# Designing a minibinder against kynureninase

This site on kynureninase from an Acidimicrobiaceae bacterium poses a mixed chemical problem. Charged arginines lie beside prolines, nonpolar side chains and exposed backbone, so a binder must pair charges and cover greasy surfaces in close succession.

Target sequence: MLLDAGMERVYEKSVALSERFIQLSDQQLTTLGFDVRSPRNSDQRGSHVALFHPYAQAVGLALINEQAVIPDFRPPDLLRFGFAPLYTSFADVDATVDRIVDVVEGGGIDRWRDENPLVP

Starting 94-residue minibinder: GFKSKNYNYGKFVKIGDYEIEGVDVLDGKGTILDFDYRKVSDKKKIIYAANIEVDDNDKIISAYKTPKSSMINVKKISKEEAEELLEALKEFLQ

The predicted pose of the binder on its target:
Amino acid sequence: MLLDAGMERVYEKSVALSERFIQLSDQQLTTLGFDVRSPRNSDQRGSHVALFHPYAQAVGLALINEQAVIPDFRPPDLLRFGFAPLYTSFADVDATVDRIVDVVEGGGIDRWRDENPLVP
Amino acid sequence: GFKSKNYNYGKFVKIGDYEIEGVDVLDGKGTILDFDYRKVSDKKKIIYAANIEVDDNDKIISAYKTPKSSMINVKKISKEEAEELLEALKEFLQ
Repeated sequence: MLLDAGMERVYEKSVALSERFIQLSDQQLTTLGFDVRSPRNSDQRGSHVALFHPYAQAVGLALINEQAVIPDFRPPDLLRFGFAPLYTSFADVDATVDRIVDVVEGGGIDRWRDENPLVP
Repeated sequence: GFKSKNYNYGKFVKIGDYEIEGVDVLDGKGTILDFDYRKVSDKKKIIYAANIEVDDNDKIISAYKTPKSSMINVKKISKEEAEELLEALKEFLQ
């Protein structure tokens, strides 16, 4: 019972990390074709955020191969990003968004989109 | 239909011929049920990452799977299997 305070702080950081990722996604990724699909109410989501993109597979492949970011691909068009509060900084969240921007603005979708069978 | 409600985490639950784990409820055109599953009858116990999207009447809009951790080999889930999974997910999400 009294040990729950440490877990509450871990949970609070987890929420703050995901909320920062959502905020940066809205500010920087929406114009690149991304859309947040995780519930915006933190009571209704876990420690990760799901982003839609019509070329999610290509973005994911580019992130893994070119930027050392490993998203969790959810078929057919979602990338899921998790930020573990015990070893993730807010700067790590910012860097992840920067790498997504770099991949997309740098032409990464074109390099990898032939691997995505569900993109029209 | 389903409301977005964050479900979790790390436990396979056996429901009929399915073992289900990792269910998230996401927002799409309708409600997206994003989950991991395997079939009890599958001797190889392949775990799939899967999405089933339903409308407000629980009608399936789409259902897809890929072997977990695969960036390729996305396949549609058959209508019969997707309907069975939807019923199992309703039980899991209670």

All structures and effects on binding here are computed, not measured. Each round alters the parent sequence, meaning the best design so far, and is compared with it. Residues belong to the binder unless marked as the target's.

## Round 1

Problem: Would you expect G22Q/D34E/D36Y to help this binder engage the target?

Solution: No, predicted engagement falls sharply, and no reliable pose emerges. In the parent, strand residue Asp34 forms salt bridges with target Arg74 and Arg80, and Asp36 with target Arg74. Lengthening one acid and removing the other may disrupt this network. Loop residue Gly22 has no steady contact.

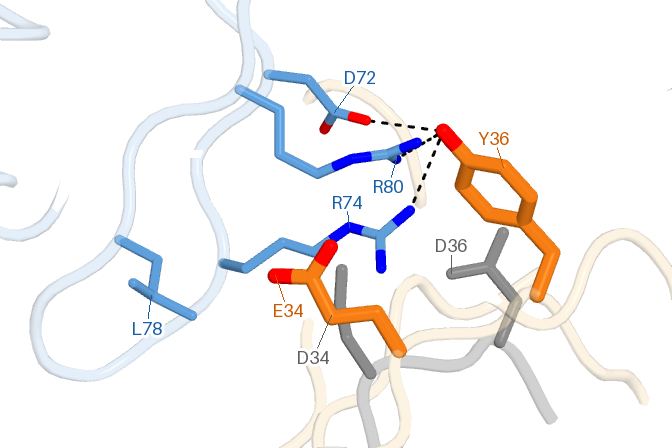
D34E and D36Y near target Arg74 and Arg80, with old side chains gray, new ones orange and target residues blue. Dashes in these pictures mark polar contacts in a single prediction; the discussion ignores those that don't recur across predictions.

## Round 2

Problem: Say we engineer S4F/G28M/F35L into the binder. Predicted gain, loss, or no real change in binding?

Solution: A large predicted loss, with no dependable pose. The parent's loop residues Ser4 and Gly28 only graze the target, while Phe35 hydrogen-bonds to target Arg74 through its backbone. Leucine could do likewise, so contacts leave the cause open.

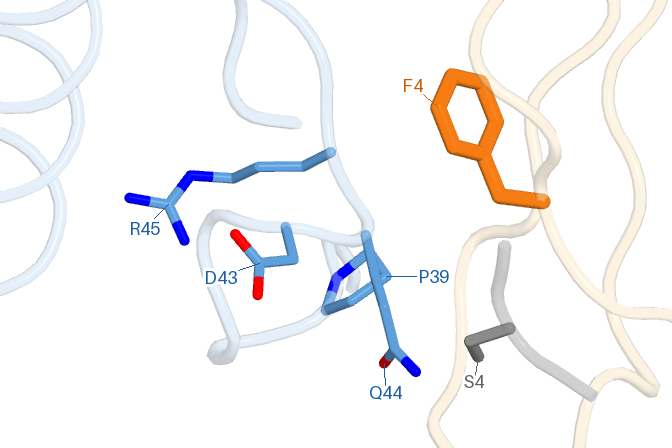
S4F overlaid on the parent's pose, near target Gln44 and Arg45.

## Round 3

Problem: I only have budget for variants predicted to improve binding. Does L26T/A50Y/V74I qualify?

Solution: It doesn't; predicted binding drops steeply and the pose is uncertain. Strand residue Leu26 rests against target Arg37, Ser38 and Ala50, and loop residue Val74 against target Phe73, Pro75 and Leu118. Threonine offers less nonpolar surface, while tyrosine and isoleucine may crowd the interface.

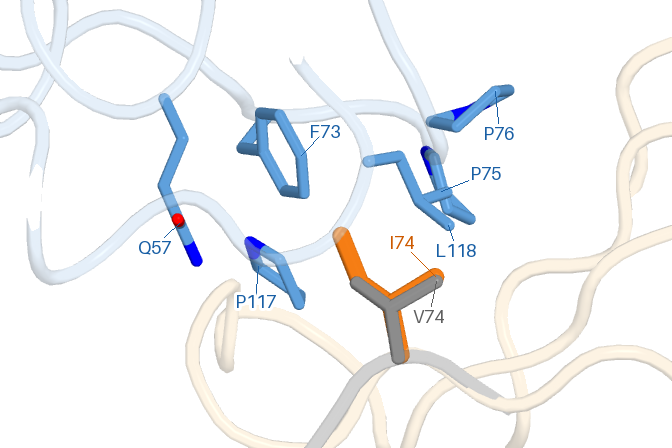
V74I overlaid on the parent's pose, near target Phe73, Pro75 and Leu118.

## Round 4

Problem: My colleague expects A49R/M71L/V74A to bind more poorly than the parent sequence. Is that so?

Solution: Yes, it is predicted to be far poorer, with no trustworthy pose. Arg49 would bring positive charge near target Arg74, and Ala74 shortens a nonpolar contact. Leu71 also reshapes a loop side chain lying against target Leu61, Ile64 and Phe73. Any could contribute.

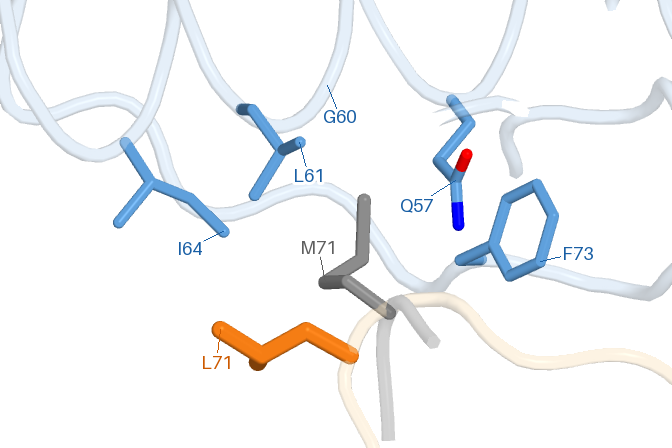
M71L overlaid on the parent's pose, near target Leu61, Ile64 and Phe73.

## Round 5

Problem: Is it correct that V25I/S69A outperforms the parent sequence in predicted binding?

Solution: Correct; it outperforms the parent in the model, and both changes carry forward. Ile25, like valine, only brushes target Pro39, and loop position 69 still lacks steady contact. Thr66 newly touches target Phe73, suggesting an indirect effect.

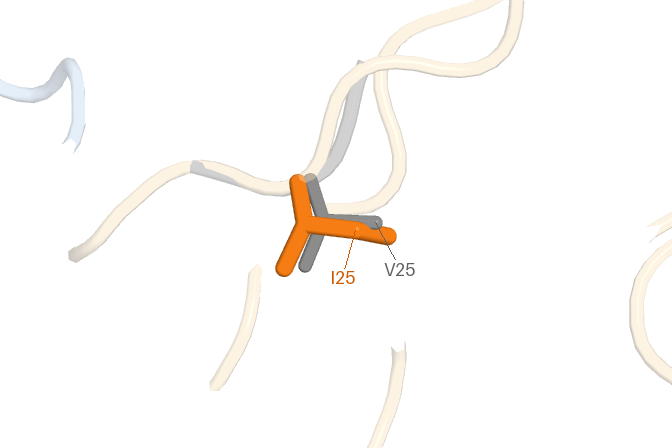
V25I, with no target residue close enough to draw.

## Round 6

Problem: Would D27S/D36E/S70F strengthen the binder's modelled grip?

Solution: No, the modelled grip weakens greatly, leaving no reliable pose. Asp27 bonds to target Arg37 backbone to backbone, which serine could preserve. Glu36 may misplace the charge that pairs with target Arg74, or Phe70 may crowd a loop that only skims target Phe73.

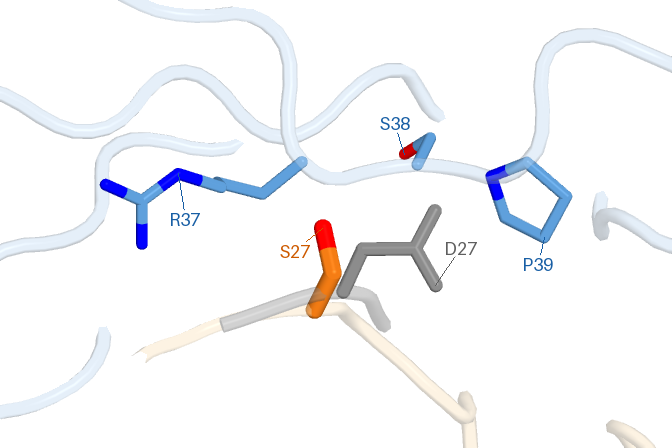
D27S beside target Arg37, Ser38 and Pro39.

## Round 7

Problem: Would you expect D27R/D56E/I72L to help the binder engage the target?

Solution: Yes, it is predicted to help, and all three changes carry forward. Arg27 keeps the backbone bond to target Arg37, Leu72 adds target Glu115 to its contact with target Asn116, and Glu56 makes no steady contact. Lys68 now approaches the like-charged target Arg74. These contacts don't clearly explain the gain.

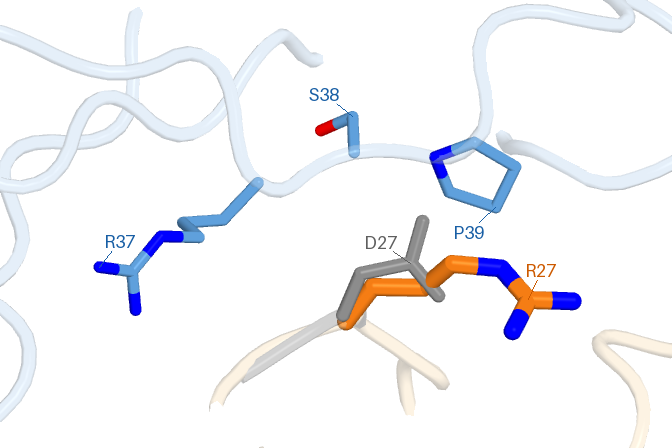
D27R beside target Arg37, Ser38 and Pro39.

## Round 8

Problem: Say we introduce Y7Q/L26E/V74F. Predicted gain, loss, or no real change in binding?

Solution: A large predicted loss. Glu26 gains a salt bridge to target Arg80 but loses target Ser38, and Phe74 trades target Leu118 for target Arg74. Met71 leaves target Leu61, while position 7 stays out of contact. The new charge pair apparently cannot offset the disturbed packing.

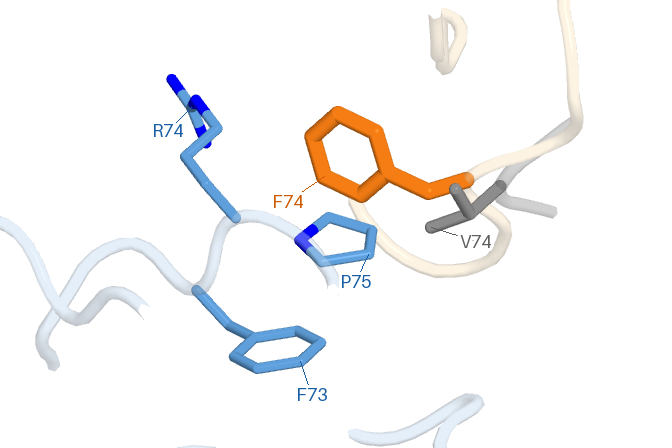
V74F near target Phe73, Arg74 and Pro75, with the parent overlaid on the new pose.

## Round 9

Problem: My budget covers only predicted improvements in binding. Does D34V/M71L qualify?

Solution: It doesn't; predicted binding goes down. Val34 touches target Arg74 and Arg80 but cannot form salt bridges. Leu71 keeps methionine's contacts and adds target Ile64, so the missing charge is the likelier cause.

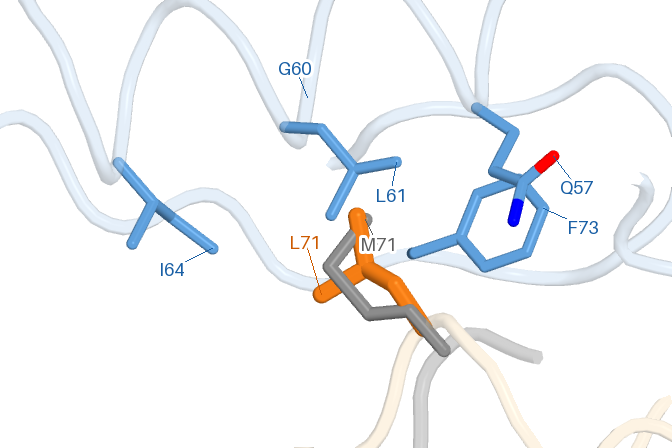
M71L among target Gln57, Gly60, Leu61, Ile64 and Phe73.

## Round 10

Problem: Is my colleague right to expect poorer binding from R27Q/D34W/M71I than from the parent sequence?

Solution: Yes, predicted binding is poorer. The pose shifts as Trp34 spreads across target residues including Phe73, Leu78 and Arg80. Positions 34 and 36 lose their salt bridges, Gln27 loses steady contact, and Ile71 only grazes target Ile64. Broad packing seems a poor substitute for matched charges.

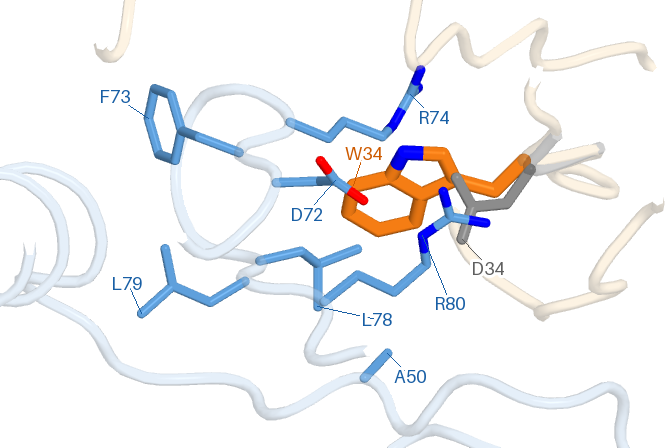
D34W near target Arg74, Leu78 and Arg80, with the parent overlaid on the new pose.

## Round 11

Problem: Is it correct that R27V/Y64F outperforms the parent sequence in predicted binding?

Solution: Incorrect; it underperforms badly in the model. Val27 keeps the backbone bond and adds target Pro39, while Phe64, like tyrosine, covers target Pro75 and Pro76. Ser4, Leu26 and Val74 each lose a contact, but the size of the drop is hard to explain.

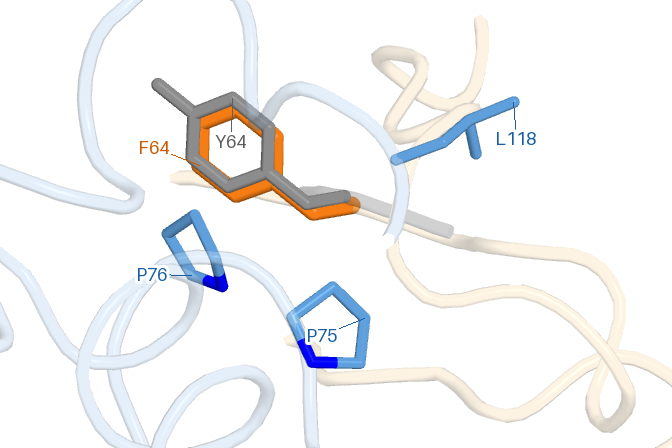
Y64F beside target Pro75, Pro76 and Leu118.

## Round 12

Problem: Would S4Y/E21K/T66S strengthen the modelled grip?

Solution: Yes, modelled binding strengthens, and all three changes carry forward. Ser4 reaches only target Gln44, whereas Tyr4 lies along target Gln44, Arg45 and Gly46, hydrogen-bonding to that glycine's backbone. Its ring and hydroxyl plausibly suit this loop, though the change isn't tested alone. Ser66 keeps target Pro75, and Lys21 makes no steady contact.

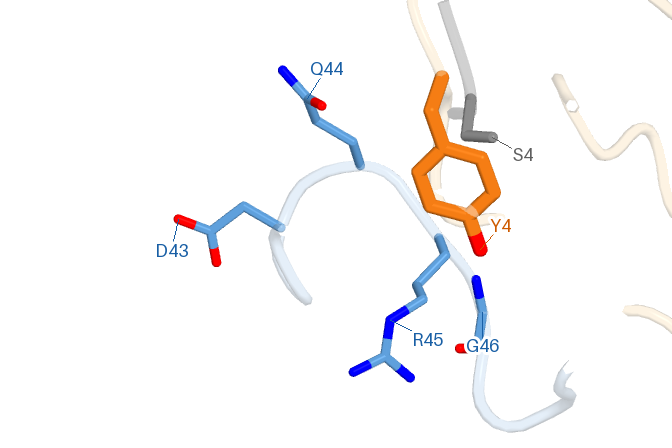
S4Y beside target Asp43, Gln44, Arg45 and Gly46.

## Round 13

Problem: Would you expect L26V/D36G/Y64A to help the binder engage the target?

Solution: No, it should hinder engagement severely, and no credible pose is predicted. Three strand side chains shrink together, probably costing Leu26's reach, Asp36's salt bridge to target Arg74, and Tyr64's cover over target Pro75 and Pro76.

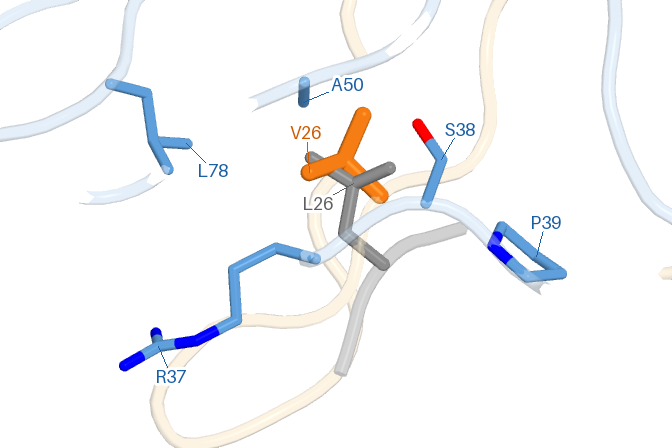
L26V near target Arg37, Ser38 and Ala50.

## Round 14

Problem: Say we build F35W/L72Y/V74T. Predicted gain, loss, or no real change in binding?

Solution: A predicted loss. Leu72, which in this parent nestles against target Gln57, Leu61 and Pro117, gives way to a tyrosine that meets target Asn116 instead. Thr74 swaps target Phe73 for target Leu118, while Trp35 keeps its backbone bond. This patch may prefer aliphatic side chains.

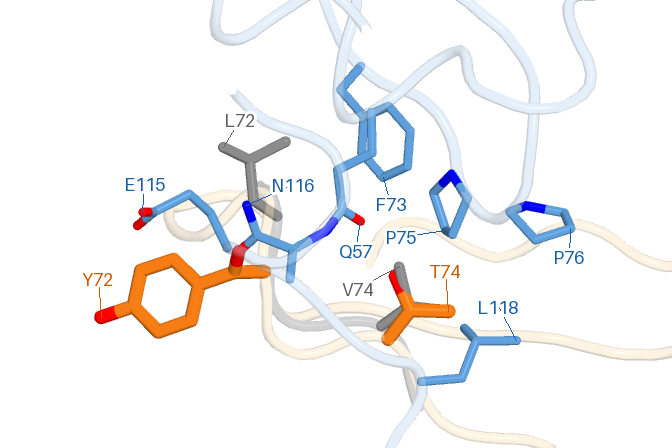
L72Y and V74T near target Gln57, Phe73, Pro75 and Asn116.

## Round 15

Problem: I can only fund variants predicted to bind better. Does A50G/N51K/S70G qualify?

Solution: It doesn't; predicted binding falls steeply. Strand residue Asn51 hydrogen-bonds to the backbone of target Pro75, and Lys51 exchanges this for a salt bridge with target Asp77. That may be a poor trade, or the two glycines, which hardly contact the target, may loosen the fold.

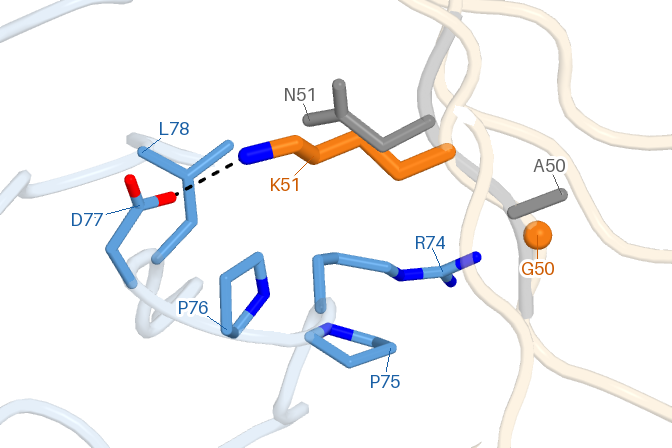
N51K and A50G near target Arg74, Pro75 and Asp77.

## Round 16

Problem: My colleague expects F35H/Y64V/L72W to bind more poorly than the parent sequence. Do you agree?

Solution: Yes, predicted binding is far poorer, without a dependable pose. Val64 removes the ring covering target Pro75 and Pro76, Trp72 may be too bulky beside target Leu61, and His35 makes a strand position more polar. Their effects cannot be separated.

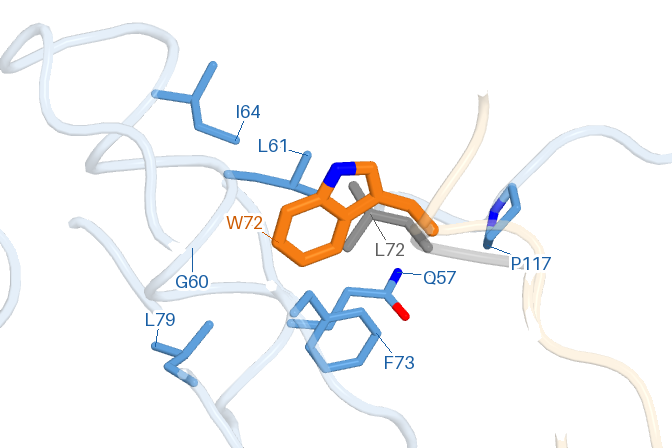
L72W near target Gln57, Leu61 and Pro117.

## Round 17

Problem: Is it correct that F35Y/M71D outperforms the parent sequence in predicted binding?

Solution: Incorrect; it falls far short in the model. Tyr35 retains the backbone bond to target Arg74, but Asp71 loses methionine's contact with target Phe73. A carboxylate is probably ill suited to this nonpolar surface.

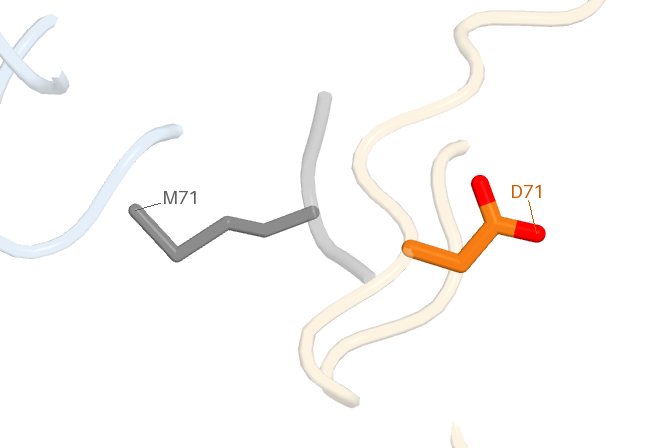
M71D, with the parent overlaid on the new pose and no target residue close enough to draw.

## Round 18

Problem: Would R27D/S66V/L72I strengthen the modelled grip?

Solution: No, the modelled grip weakens greatly. In this parent, Arg27 forms a salt bridge with target Asp35 and hydrogen-bonds to the backbone of target Val36. Asp27 keeps only the backbone bond to target Arg37. Ile72 also loses leucine's packing, and Val66's added contact with target Phe73 apparently cannot compensate.

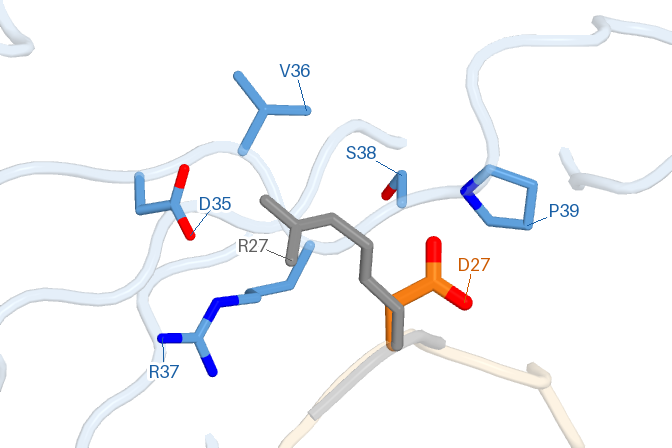
R27D beside target Asp35, Val36 and Arg37.

## Round 19

Problem: Would you expect A49Y/N51L/N73F to help the binder engage the target?

Solution: No, predicted engagement is far weaker and the pose is uncertain. Leu51 cannot make asparagine's hydrogen bond to target Pro75. Rings replacing Ala49 and Asn73, which only skim the target, may also cause crowding.

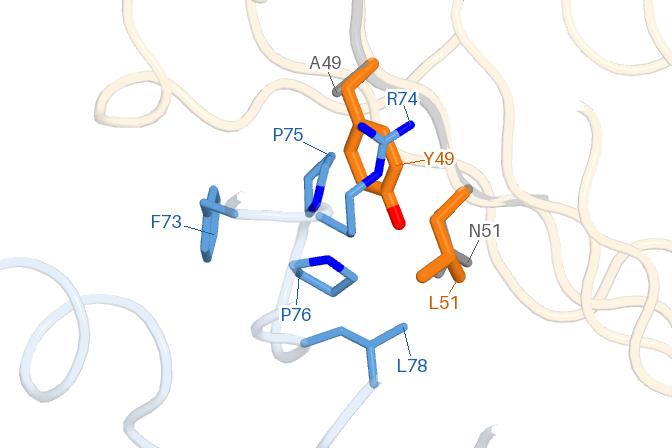
A49Y and N51L overlaid on the parent's pose, near target Arg74 and Pro75.

## What this target wants

The best design combines V25I/S69A, D27R/D56E/I72L and S4Y/E21K/T66S. It has a confidently modelled interface and is predicted to bind far better than the start.

Final sequence: GFKYKNYNYGKFVKIGDYEIKGVDILRGKGTILDFDYRKVSDKKKIIYAANIEVDENDKIISAYKSPKASMLNVKKISKEEAEELLEALKEFLQ

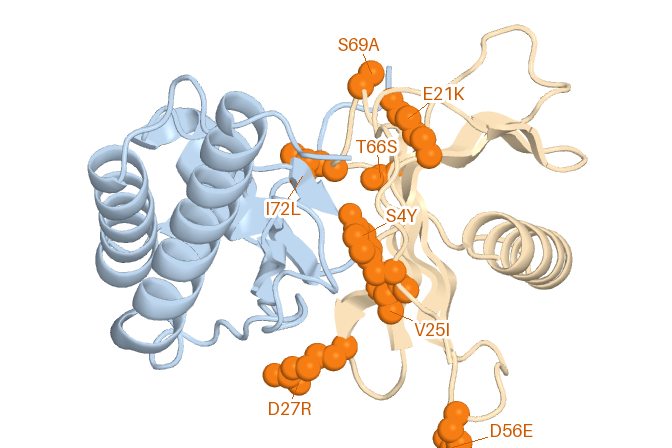
The final complex, with the target pale blue, the binder pale orange and side chains that differ from the start as orange spheres.

Because changes always come in groups, preferences at single positions are inferences. The predictions favor aspartates at binder positions 24, 34 and 36, facing target Arg74 and Arg80. They also favor Arg27 reaching target Asp35, Tyr4 along the target's Gln44 to Gly46 loop, and Asn51 bonding to the backbone of target Pro75.

Around these polar anchors, they favor Leu26 against target Arg37, Ser38 and Ala50, Tyr64 and Ser66 at target Pro75, Met71 and Val74 on target Phe73, and Leu72 beside target Leu61. Phe35 contacts through its backbone, yet every variant replacing it fares worse.

The predictions argue against removing or lengthening the acids at 34 and 36, placing charge at 26 or 71, and adding bulk at 49, 50, 72 or 74. New contacts that come at the cost of these anchors are not expected to pay.